Q: The target is a DUF3846 domain-containing protein from Streptomyces: MDALRIDTDGSVVALPWPEEYTERRGVVRTAVGGSADAAIYHRRAHLHVHGNGQAEDLPMNLSAWVLASHWRGVEIPYAFHGPVVVTGPQLDGLDESVARQVLAMCAAVADVRAEWVTRLPVGESQARAELLAAVRHAVTALA

The starting design is a 77-residue minibinder: MSDLVEREMKELLELAVKELREGKEEELDVWERIAAKAYTVYNEAMKIVKDPEERRQILKIMQYYAYKVDTAPILLN

Co-folded model of the target and the binder:
Amino acid sequence: MDALRIDTDGSVVALPWPEEYTERRGVVRTAVGGSADAAIYHRRAHLHVHGNGQAEDLPMNLSAWVLASHWRGVEIPYAFHGPVVVTGPQLDGLDESVARQVLAMCAAVADVRAEWVTRLPVGESQARAELLAAVRHAVTALA
Amino acid sequence: MSDLVEREMKELLELAVKELREGKEEELDVWERIAAKAYTVYNEAMKIVKDPEERRQILKIMQYYAYKVDTAPILLN
């Protein structure tokens, strides 16, 4: 499976994943828009985020926050900014099962956000809880 | 209180880097153990501190160091 880019608007794009490690690093750098930090929340998935995204005023990436929080089992206390790339360990492509989970979680986030157009969440804390609950249901439905 | 929280968080980051560098445990397991300690330090401090400005400083410290711990594997290259 290739790598996935999660954009700040919630869309998910499969990235062409070249054979050479050095080329994969370039794909990540281009996709995040600069030097990337990598964080681990899942044994078979690494998140690559812009290392300076908040300081450069990149938009928040809510879907990436939900992925990380879901996998860790608690709300992450910080935010992600800018596009986020999901890969396997050592810049491997994602396993198909992990990729399907990422896609399902991002779709669940998108569905909740679409509902927020016609019904506003009570507040930020409730909104975050609602997103994590929806993602939990979506992941359970895959099993 | 914020000074104490920052010292504790810095020590946890240093511990995370040391354990990841030693390579005796999988990165995710190191992270889960260190993050749990960091959340405990944060939560205990927030039970005590009432001043809104100091609470905001402690949150910023938690956010900064939690991010650093979570990205510590990349620091080892």

Where do the two meet?

A: Mainly along the binder's second and third helices. They face a target strand running from Ala36 to Ala39, the following loop from Ile40 to Arg43, the helical residue Arg72, and a loop carrying Pro77 and Tyr78. All structures and binding outcomes here are computed, and none is measured. Each trial is compared with the parent sequence, meaning the best design so far, and only improvements are carried forward.

Q: What comes of Met62Tyr, in the binder's third helix, together with Ile74Asn in the loop after it?

A: Predicted binding is much stronger, and both mutations enter the parent sequence. Tyr62 rests against target Pro77, as methionine does. Position 74 moves from target Ala38 to Asp37, a plausible partner for a polar amide, and binder Thr71 gains contact with target Ala39. Neither mutation can be credited alone.

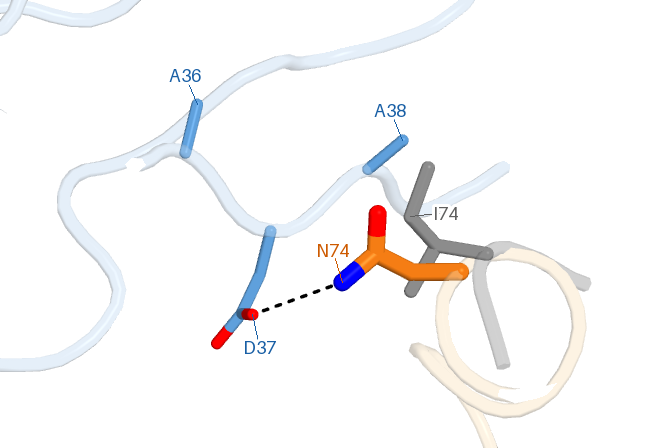
Ile74Asn near target Ala36, Asp37 and Ala38, with the old side chain gray, the new one orange and target residues blue. Throughout, dashed lines are the polar contacts of just the one model drawn; the text goes by what most predictions agree on, which may be fewer bonds.

Q: How does Ala66Trp fare in the third helix?

A: The calculation strongly disfavors it. Alanine sits against target Tyr78, while tryptophan touches Pro77 as well. Despite the added contact, the large ring may be hard to fit where the helix passes close to the target.

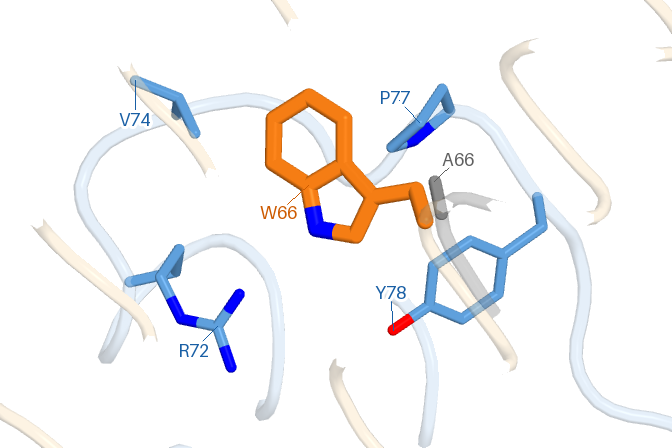
Ala66Trp with target Arg72, Val74, Pro77 and Tyr78.

Q: And Trp31Lys, in the second helix?

A: The modelled interface improves greatly, so Lys31 joins the parent sequence. Tryptophan lies against target Ile40, whereas lysine only grazes Ala38 and Ile40. Meanwhile binder Glu27 gains contact with Ile40, and binder Asp70 forms a backbone-to-backbone hydrogen bond with it. Removing the bulky ring may let these other residues settle closer.

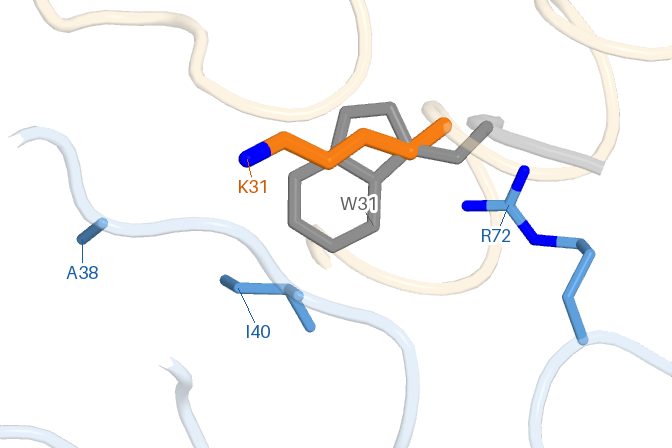
Trp31Lys with target Ala38, Ile40 and Arg72.

Q: What does Asp70Val do in the third helix?

A: It makes predicted binding much weaker. Aspartate touches target Tyr41 and Tyr78, forms a salt bridge with Arg72 and hydrogen-bonds to Tyr78. Valine retains only the Tyr41 contact and the backbone bond to target Ile40. Its hydrocarbon side chain cannot satisfy those polar partners, which probably explains the loss.

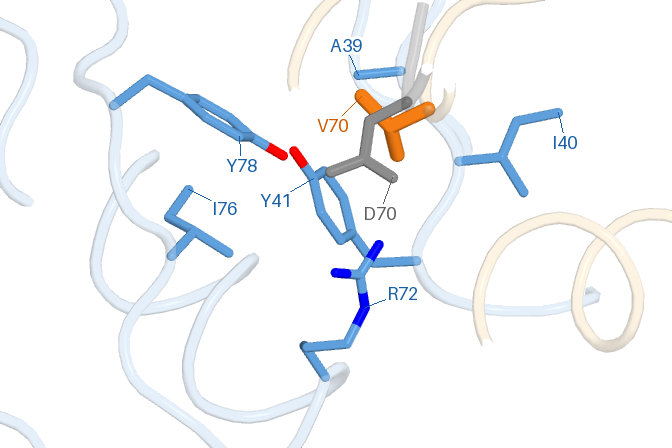
Asp70Val among target Ile40, Tyr41, Arg72 and Tyr78.

Q: What about Asp70Asn?

A: Predicted binding is weaker. Asparagine keeps the backbone bond and hydrogen-bonds to target Arg72 and Tyr78, but loses the salt bridge and the packing against Tyr78. Since the two side chains have nearly the same shape, the negative charge seems to matter.

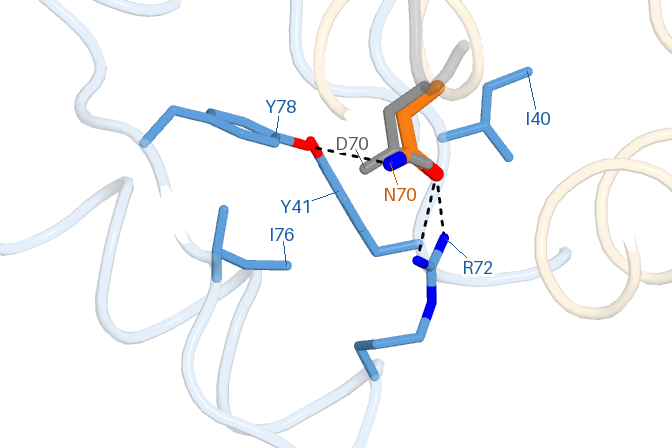
Asp70Asn with target Tyr41, Arg72 and Tyr78.

Q: How does the trial of Leu28Lys, in the second helix, turn out?

A: The modelled interface deteriorates sharply. Leucine nestles along the target loop from Ile40 through Arg43, while lysine reaches only Tyr41 and His42. A branched hydrophobic side chain probably fills this surface better, and a positive charge may be unwelcome near Arg43.

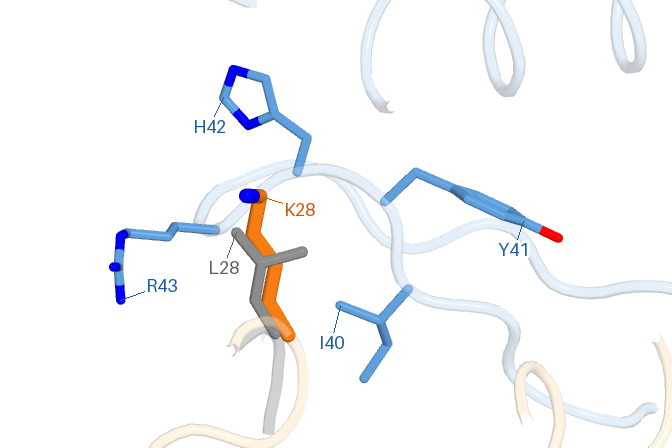
Leu28Lys beside target Ile40, Tyr41, His42 and Arg43.

Q: What is the result of Asp70Glu?

A: It is heavily disfavored by the calculation. Glutamate preserves the salt bridge with target Arg72 but loses the hydrogen bonds to Tyr78 and the Ile40 backbone. Binder Tyr67 also leaves target Val49. New contacts, from binder Asn74 to target Ala36 and from binder Leu76 to target Ala36 and His48, do not compensate. The extra methylene may push the binder out of position, so charge alone appears insufficient.

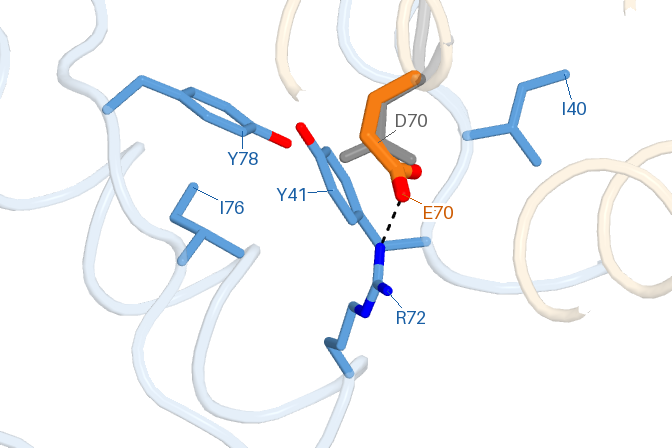
Asp70Glu with target Ile40, Tyr41, Arg72 and Tyr78.

Q: And Asn74Leu, in the binder's end loop?

A: Predicted binding weakens. In the parent sequence, Asn74 hydrogen-bonds to target Asp37, whereas leucine lies against target Ile40. A hydrophobic side chain may draw the loop into a less suitable arrangement, so the lost bond need not be the cause.

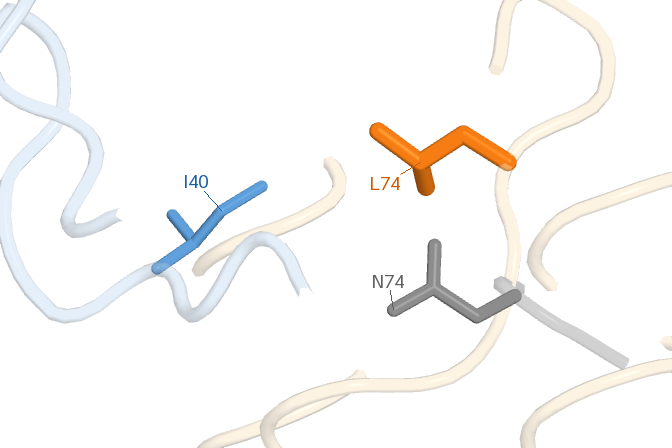
Asn74Leu near target Ile40, with the old binder laid onto the new pose.

Q: What happens with Leu28Asp and Ala35Leu together in the second helix?

A: The calculation disfavors the pair by a wide margin and cannot place the binder reliably, leaving the new contacts unknown. Aspartate puts a charge where leucine covers the target's Ile40 loop, and Leu35 adds bulk where alanine just brushes target Arg72. Either could be responsible.

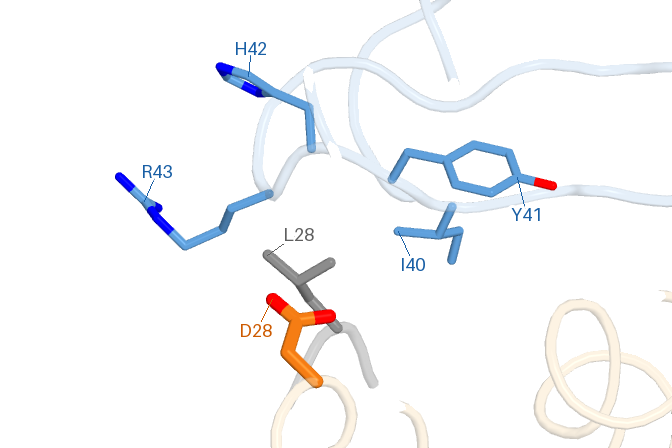
Leu28Asp with target Ile40, Tyr41, His42 and Arg43.

Q: How about Tyr62Phe with Tyr67Phe, both in the third helix?

A: Predicted binding is about the same, and the parent sequence stays. Phe62 still meets target Pro77. Phe67 keeps target Val49 and Tyr78 but gives up Asp37, including the hydrogen bond. Both hydroxyl groups therefore look dispensable when the rings remain.

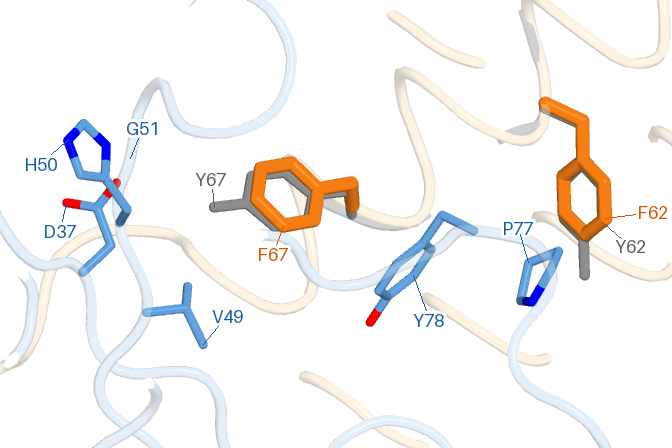
Tyr62Phe and Tyr67Phe with target Asp37, Val49, Pro77 and Tyr78.

Q: What follows from Leu28His plus Ala66Leu?

A: Predicted binding is far weaker, and no trustworthy arrangement of the complex emerges. Histidine is more polar than the leucine facing the target's Ile40 loop, and leucine is larger than the alanine beside target Tyr78. Both concerns echo earlier trials, but their effects cannot be separated here.

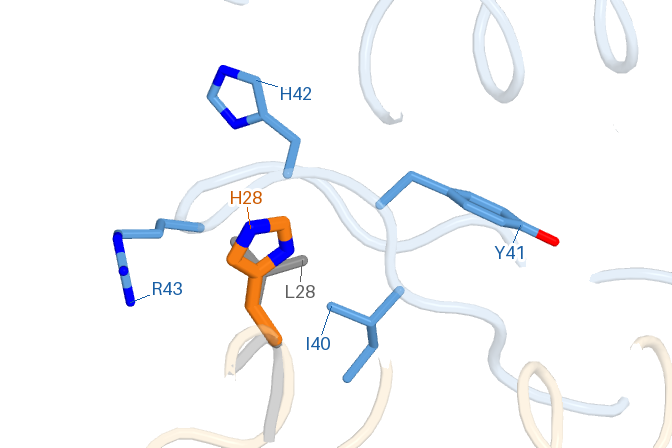
Leu28His near target Ile40 through Arg43, with the variant laid onto the earlier design's pose.

Q: What does Glu27Pro do, early in the second helix?

A: The modelled interface is about as good as before, so the mutation is not kept. Glutamate leans on target Ile40, which proline hardly reaches. That contact seems to contribute little, and proline is often tolerated in a helix's first turn.

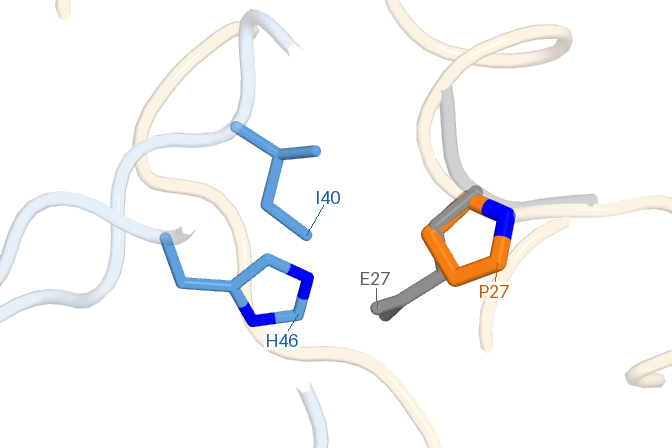
Glu27Pro with target Ile40 and His46.

Q: And Tyr67Arg?

A: The calculation has no clear preference, and tyrosine stays. Arginine loses target Val49 but keeps Tyr78, forms a salt bridge with Asp37 and hydrogen-bonds to the His50 backbone. These polar interactions may offset the loss of the ring.

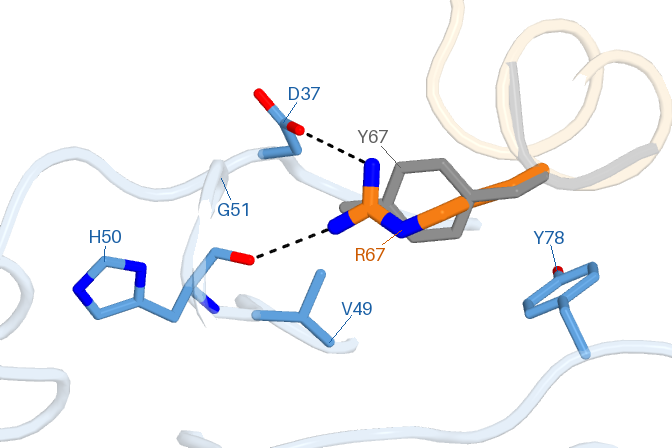
Tyr67Arg among target Asp37, Val49, His50 and Tyr78.

Q: How does Asn74Arg compare with the parent sequence?

A: Predicted binding is essentially unchanged. Arginine gives up the hydrogen bond to target Asp37 and finds no lasting partner, suggesting that the bond is not essential. Unlike leucine at this position, arginine may be comfortable facing water.

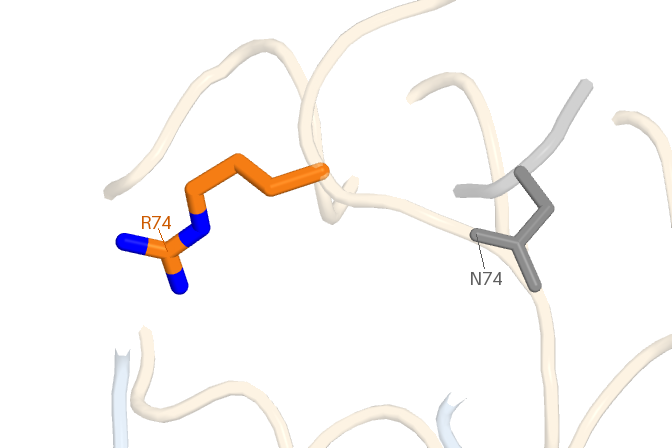
Asn74Arg, with the old binder laid onto the new pose and no target residue close enough to draw.

Q: What about Gln63Met, in the third helix?

A: It comes out roughly level in the calculation. Glutamine hydrogen-bonds to the backbone of target Pro77. Methionine cannot make that bond, but it touches Tyr78 as well as Pro77, perhaps an even exchange of polar for nonpolar contact.

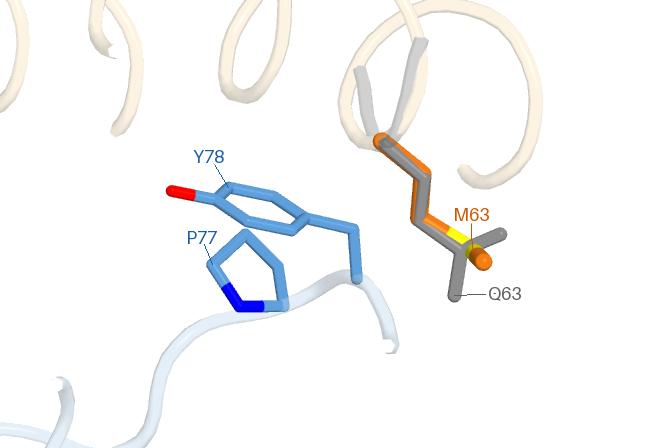
Gln63Met beside target Pro77 and Tyr78.

Q: How do Tyr67Ile and Thr71Lys fare together in that helix?

A: The modelled interface deteriorates. Ile67 holds on to target Tyr78 but loses Asp37 and Val49. Lys71 gains a salt bridge with target Asp37 while dropping threonine's contact with Ala39. The lost packing may outweigh the new charge pair, though neither mutation is tested alone.

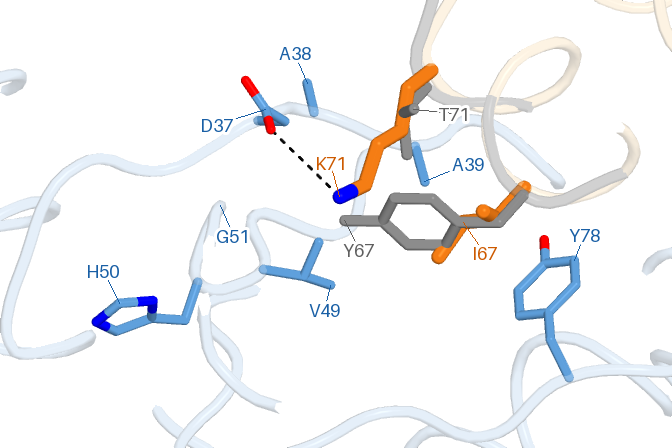
Tyr67Ile and Thr71Lys with target Asp37, Ala39, Val49 and Tyr78.

Q: What about Glu32Arg, in the second helix, combined with Asp70Glu?

A: Predicted binding drops steeply. Glu32 lies against target Arg72, so arginine there brings like charges together. Glu70 again keeps its salt bridge but loses the hydrogen bonds to target Ile40 and Tyr78, and binder Tyr67 shifts from target Val49 to Phe80. Asp70Glu is very costly by itself, so any added harm from Arg32 is uncertain.

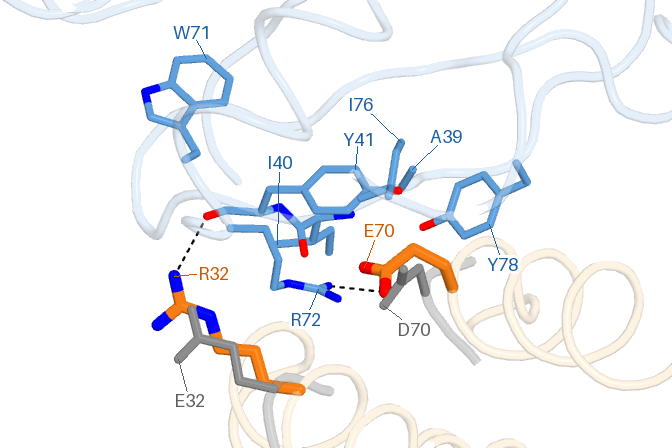
Glu32Arg and Asp70Glu with target Ile40, Tyr41, Arg72 and Tyr78.

Q: And Glu27Val with Asp70Gln?

A: This pair is strongly disfavored by the calculation. Val27 maintains contact with target Ile40, and binder Tyr67 gains target Phe80. Gln70 keeps the backbone bond and hydrogen-bonds to target Arg72, but loses the salt bridge and its hold on Tyr78. The other trials at position 70 make glutamine the likelier cause, although this one does not isolate it.

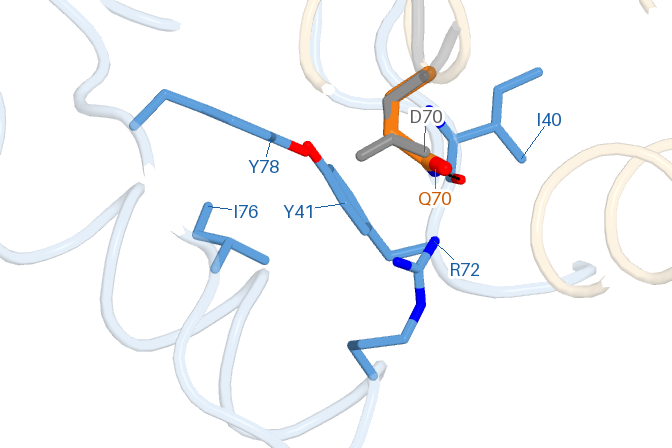
Asp70Gln with target Ile40, Tyr41, Arg72 and Tyr78.

Q: Which design ranks best overall?

A: The one carrying Trp31Lys, Met62Tyr and Ile74Asn. Its predicted binding is much stronger than the starting design's, and its interface is modelled with confidence. Its sequence is: MSDLVEREMKELLELAVKELREGKEEELDVKERIAAKAYTVYNEAMKIVKDPEERRQILKIYQYYAYKVDTAPNLLN

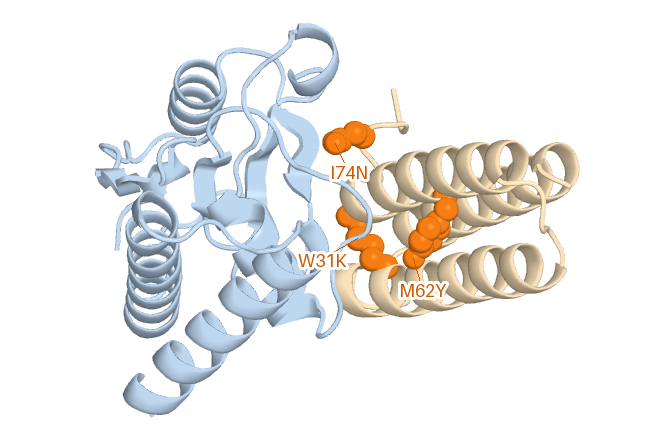
The whole final complex, with the target pale blue, the binder pale orange and side chains that differ from the start as orange spheres.

Q: What does this target want from a binder?

A: The predictions most clearly favor aspartate at binder position 70, whose charge and short reach appear to suit target Arg72 and Tyr78 while its backbone pairs with Ile40. They also favor leucine at 28 against the target's Ile40 to Arg43 loop, a small residue at 66 beside target Tyr78, and lysine over tryptophan at 31.

Other binder positions allow more choice. Position 67 accepts an aromatic ring or arginine, 62 tyrosine or phenylalanine, 63 glutamine or methionine, and 27 glutamate or proline. At 74, polar asparagine or arginine fares better than leucine. Binder Asp29 pairs with target Arg43, though no trial tests its importance.

The calculation argues against lengthening or neutralizing Asp70, putting charged or polar residues at 28, adding bulk at 66, and combining Ile67 with Lys71. It seems to reward close fit, since an extra contact or salt bridge does not by itself make predicted binding stronger.